# Side-chain swaps in a nanobody against a clostridial acetyltransferase

The starting design is a nanobody (VHH) modelled against the [ribosomal protein bS18]-alanine N-acetyltransferase of Clostridium.

Target: MNVHVSIMDENDIDDVLEISNLSFSSPWSRLSYEQELNNTLAKYFVAKIDNKVVGFIGTWIIVDESHITNVAVHPNYRKLGIGSKLIESMLSYCNEKNCTAYTLEVRESNKAAISVYEKHGFIIDGIRKEYYQDNKENALLMWLRIN

Starting design: QVQLVESGGGLVQAGGSLRLSCAASGRYFFRFPMGWYRQAPGKQRELVAAINPLGGPEYGDFVKGRFTISRGNAKNTVYLQMNSLSVEDTAVYYCAASPGFGPDANPGSEGFWDYWGQGTQVTVSS

Numbering is sequential along each chain and follows no antibody scheme. The binder's CDR1 lies against target L41, W60 and I62, while CDR2 meets target W28, W60 and a nearby helix. CDR3 reaches across the target loops carrying F24 and Y131.

All complexes described here are computed, so their binding outcomes are predictions rather than measurements. Each mutant is compared with the template, the best design up to that point.

## F101A

F101A in CDR3 weakens predicted binding and is dropped. The phenylalanine rests against target W28 and W60, whereas alanine only grazes target W28 and Y131. A methyl group probably covers too little of this aromatic surface.

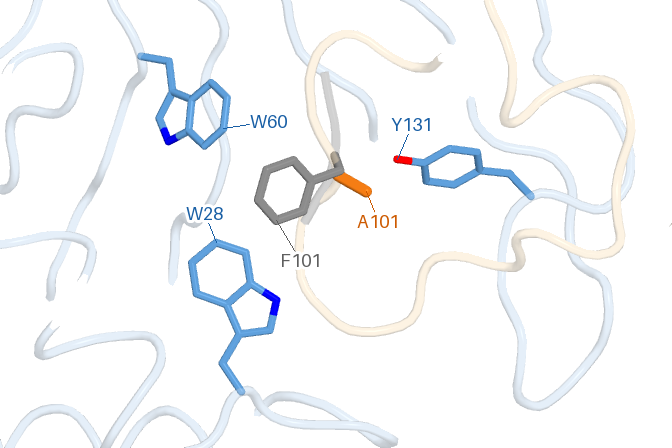
F101A with target W28, W60 and Y131, showing the old side chain in gray, the new in orange and target residues in blue. Only one of the repeated predictions is pictured each time, with dashes for its possible hydrogen bonds; the description keeps to bonds found in a majority of the models.

## A105Y and F112V

Together, the CDR3 swaps A105Y and F112V leave predicted binding about the same, and the template stands. Both positions touch target Y131 before and after. That tyrosine seems to accept neighbours of different sizes, although opposing effects could cancel.

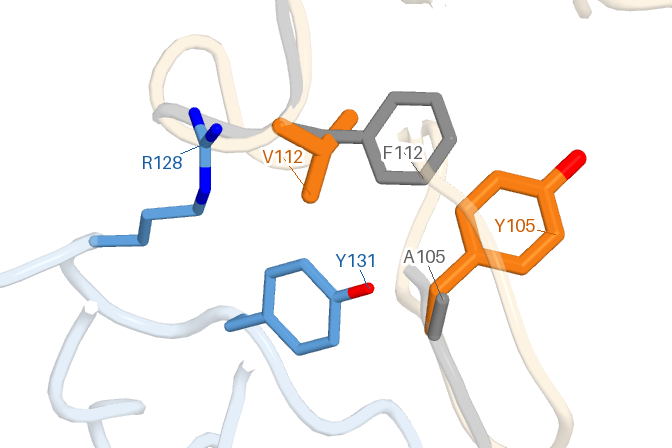
A105Y and F112V with target R128 and Y131.

## G102M and S109R

The CDR3 mutant carrying G102M and S109R is a far poorer predicted binder and is discarded. In the template, G102 skims target W28, T69 and Y131, while S109 hydrogen-bonds to the backbone of target K129 and touches E130. The mutant cannot be placed reliably, so its contacts are unknown. Either long side chain might crowd the interface or reshape the loop.

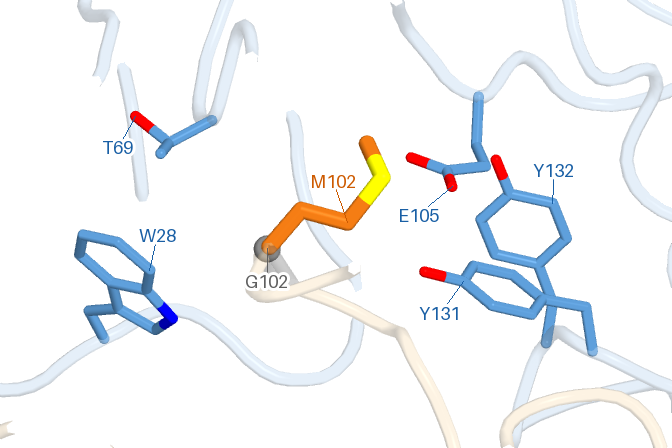
G102M with target W28, T69, E105, Y131 and Y132.

## P99R

P99R in CDR3 is expected to help, and it enters the template. Proline lies against target H67, while the arginine sits near target R128, a normally unfavourable pairing of positive charges. A backbone hydrogen bond to that target arginine shifts from binder G111 to F112. These contacts do not explain the gain; release of proline's backbone constraint is one possibility.

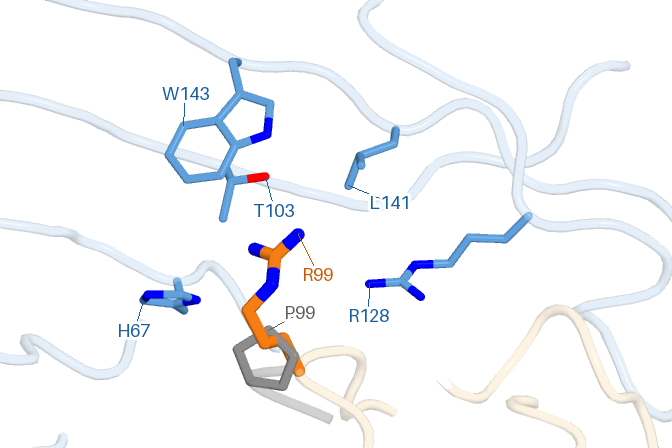
P99R with target H67, R128 and W143.

## L54F and G100S

Predicted binding is stronger with L54F in CDR2 and G100S in CDR3, and both are carried forward. Phenylalanine meets the same target residues as leucine (W28, S32, Q35 and E36) but offers a broader face. Glycine has only marginal contact, whereas serine hydrogen-bonds to target E105 and Y131, polar groups well suited to a small hydroxyl. This mutant alone cannot divide the credit.

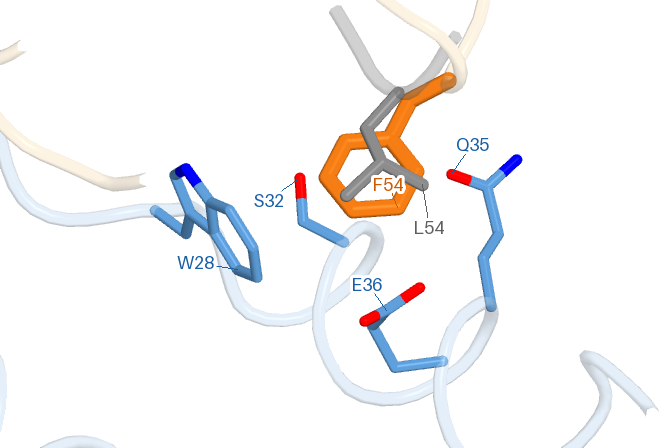
L54F with target W28, S32, Q35 and E36.

## R31L

R31L in CDR1 makes little difference to predicted binding and is not kept. Arginine lies against target L41 and W60, and leucine retains both while adding I62. The contact appears to rely on nonpolar atoms that either side chain can supply.

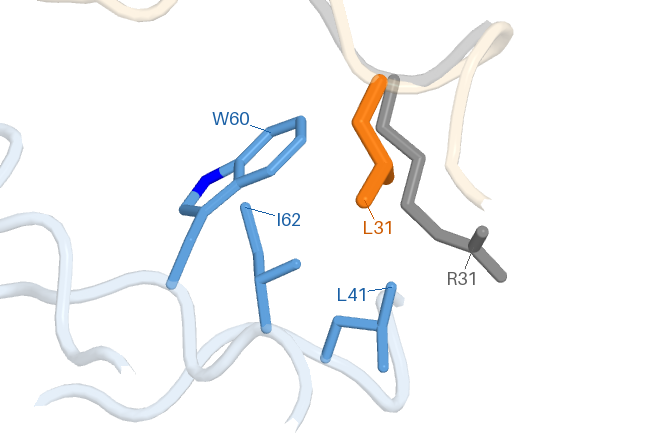
R31L with target L41, W60 and I62.

## R99S

R99S gives a comparable predicted binder, so the template is unchanged. In the current template, R99 forms a salt bridge with target E65 and leans on H67. Serine gives up the bridge and scarcely reaches target H67 or R128, suggesting that the charge pair adds little.

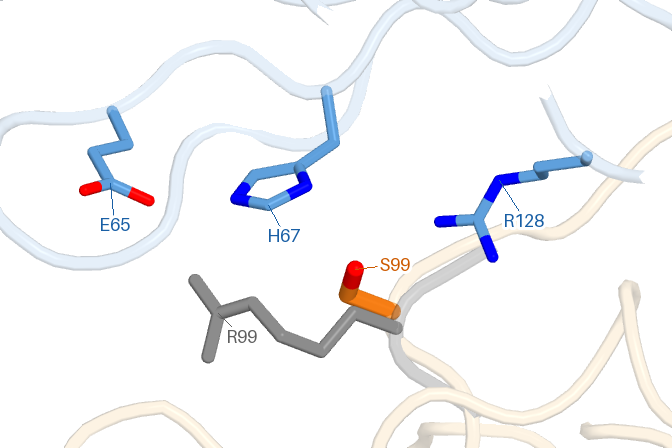
R99S with target E65, H67 and R128.

## R99K

With R99K, predicted binding holds steady, and arginine stays. Lysine, also long and positive, reproduces the salt bridge with target E65 and the contact with H67.

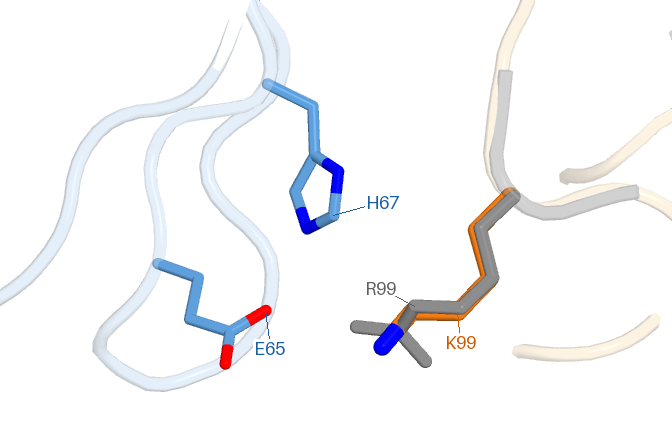
R99K with target E65 and H67.

## R31Y

R31Y is expected neither to help nor to hurt, and is set aside. Tyrosine covers target L41 and W60 as arginine does. This patch thus appears to accommodate charged, aliphatic and aromatic side chains alike.

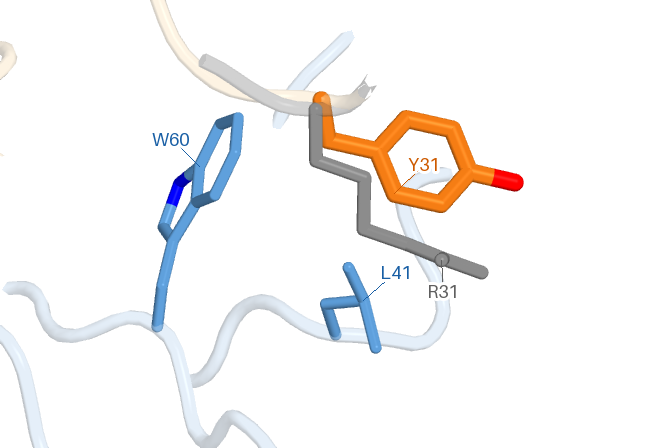
R31Y with target L41 and W60.

## F54Y and F101S

Combining F54Y and F101S leaves predicted binding essentially level, and neither is adopted. Y54 loses target W28 and S32 but hydrogen-bonds to E36 and N39. Binder S101 keeps target W60 and loses W28. Given the cost of F101A, the new hydrogen bonds may offset the missing ring, or serine may simply suit the position better than alanine.

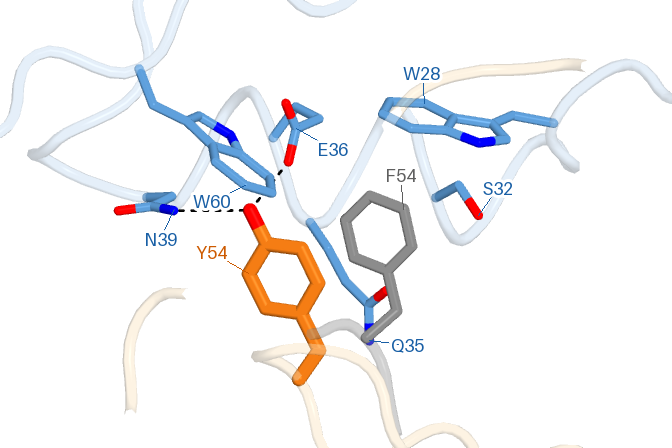
F54Y with target W28, S32, Q35, E36 and N39.

## N106F

The CDR3 swap N106F has no clear effect on predicted binding and is left out. Both residues touch target Q133 and share a backbone hydrogen bond with target Y131, which needs no particular side chain. The ring also reaches target K136, without evident benefit.

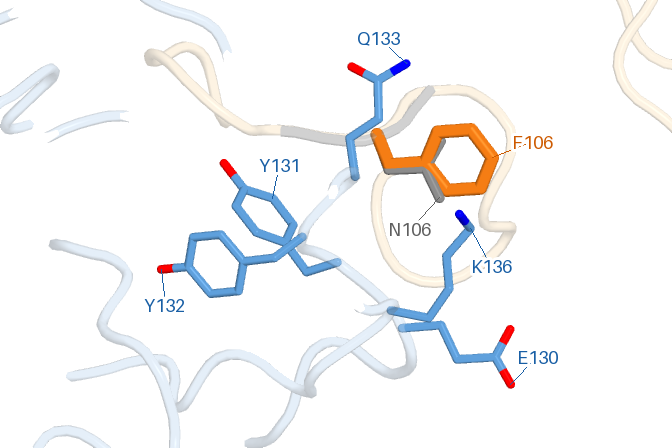
N106F with target Y131, Q133 and K136.

## R99D

Predicted binding is about the same with R99D, and the template keeps arginine. Aspartate loses the salt bridge to target E65 and only brushes H67. Since positive, neutral and negative residues perform alike here, the earlier gain from P99R more likely reflects removing proline than adding charge.

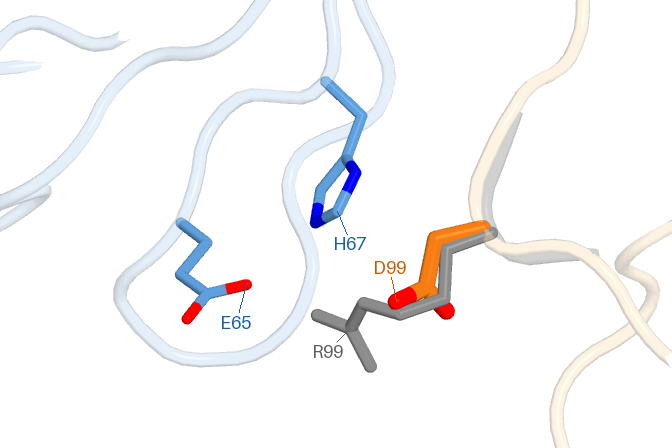
R99D with target E65 and H67.

## S98T

S98T in CDR3 yields a better predicted binder, which becomes the template. Serine and threonine both make only slight contact with target R128. Elsewhere, binder Y28 gains a hydrogen bond to target D64, and the backbone of binder R99 gains one to target H67. The branched threonine may act indirectly by adjusting how the loops sit.

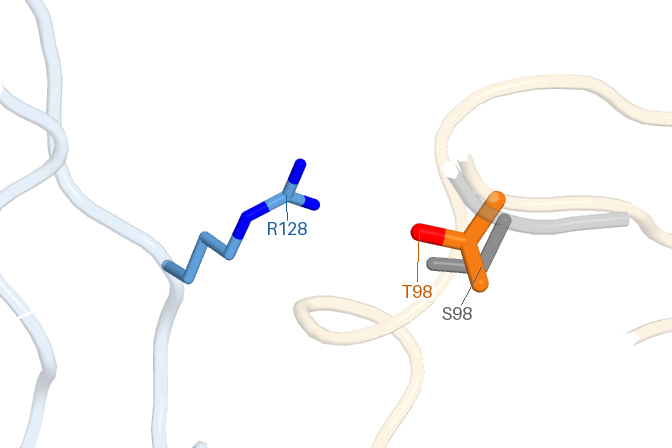
S98T with target R128.

## F54M and F112L

F54M with F112L is expected to hurt greatly, and the pair is rejected. Methionine retains target W28 and E36 but loses S32 and Q35. Binder L112 preserves the contact with target Y131 and the backbone hydrogen bond to R128. In CDR1, Y28 loses its bond to target D64, and F32 parts from target W60. Removing two rings may loosen the whole fit, but neither swap is isolated.

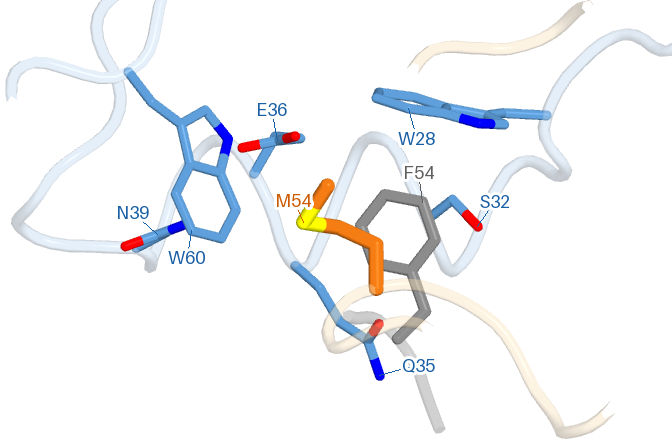
F54M with target W28, S32, Q35 and E36.

## F54L

The reversion F54L makes predicted binding weaker, so phenylalanine remains. Leucine still touches target W28, S32, Q35 and E36, yet binder Y28 loses its contacts with target I62, V63 and D64. This single swap supports a contribution from F54 itself, perhaps because its larger ring helps seat the binder.

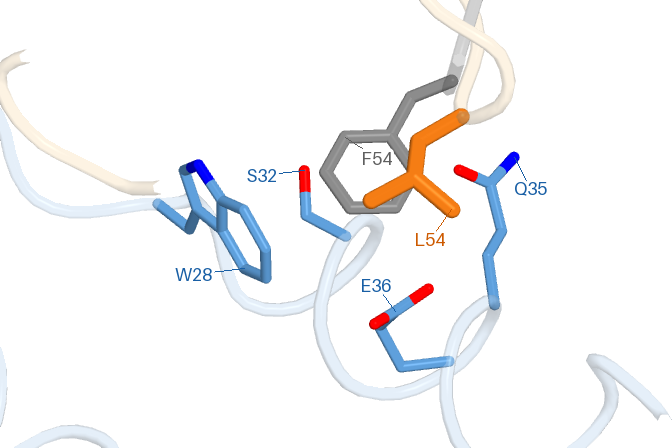
F54L with target W28, S32, Q35 and E36.

## R27W and D104W

Predicted binding is much weaker with R27W in CDR1 and D104W in CDR3, and both are dropped. Binder D104 hydrogen-bonds to target S25 and S26 and forms a salt bridge with R107. Tryptophan forfeits these bonds, although it touches target F24, N70 and Y132 and hydrogen-bonds to Y131. Binder W27 loses the arginine's contact with target V63 and hardly reaches E65. The missing carboxylate is a plausible cause, though R27W may contribute.

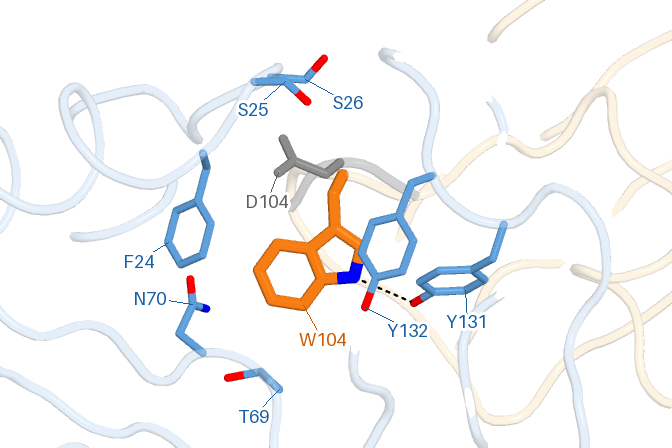
D104W with target F24, S25, S26, N70, Y131 and Y132.

## The final design and what the target favors

The best design carries L54F, S98T, P99R and G100S. It is a far better predicted binder than the start, with a confidently modelled interface.

Final design: QVQLVESGGGLVQAGGSLRLSCAASGRYFFRFPMGWYRQAPGKQRELVAAINPFGGPEYGDFVKGRFTISRGNAKNTVYLQMNSLSVEDTAVYYCAATRSFGPDANPGSEGFWDYWGQGTQVTVSS

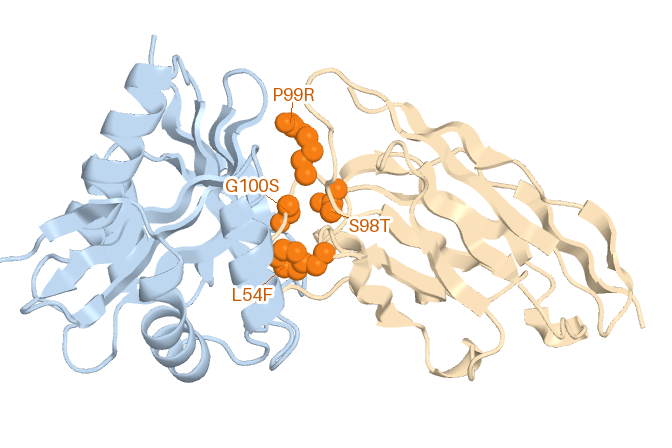
The final complex, with the target in pale blue, the binder in pale orange and side chains that differ from the start as orange spheres.

The predictions favor aromatic binder residues around target W28 and W60, with phenylalanine preferred over leucine at 54 and over alanine at 101. They also favor threonine at 98 and a residue other than proline at 99, where charge matters little. Serine at 100 supplies a hydroxyl for target E105 and Y131, and aspartate at 104 supplies a carboxylate for target S25, S26 and R107, although neither position is tested alone.

Binder positions 31 and 106 tolerate the substitutions tried, and their added contacts bring no predicted gain. The models argue most strongly against placing long side chains at both 102 and 109, removing the rings at 54 and 112 together, and introducing tryptophan at both 27 and 104.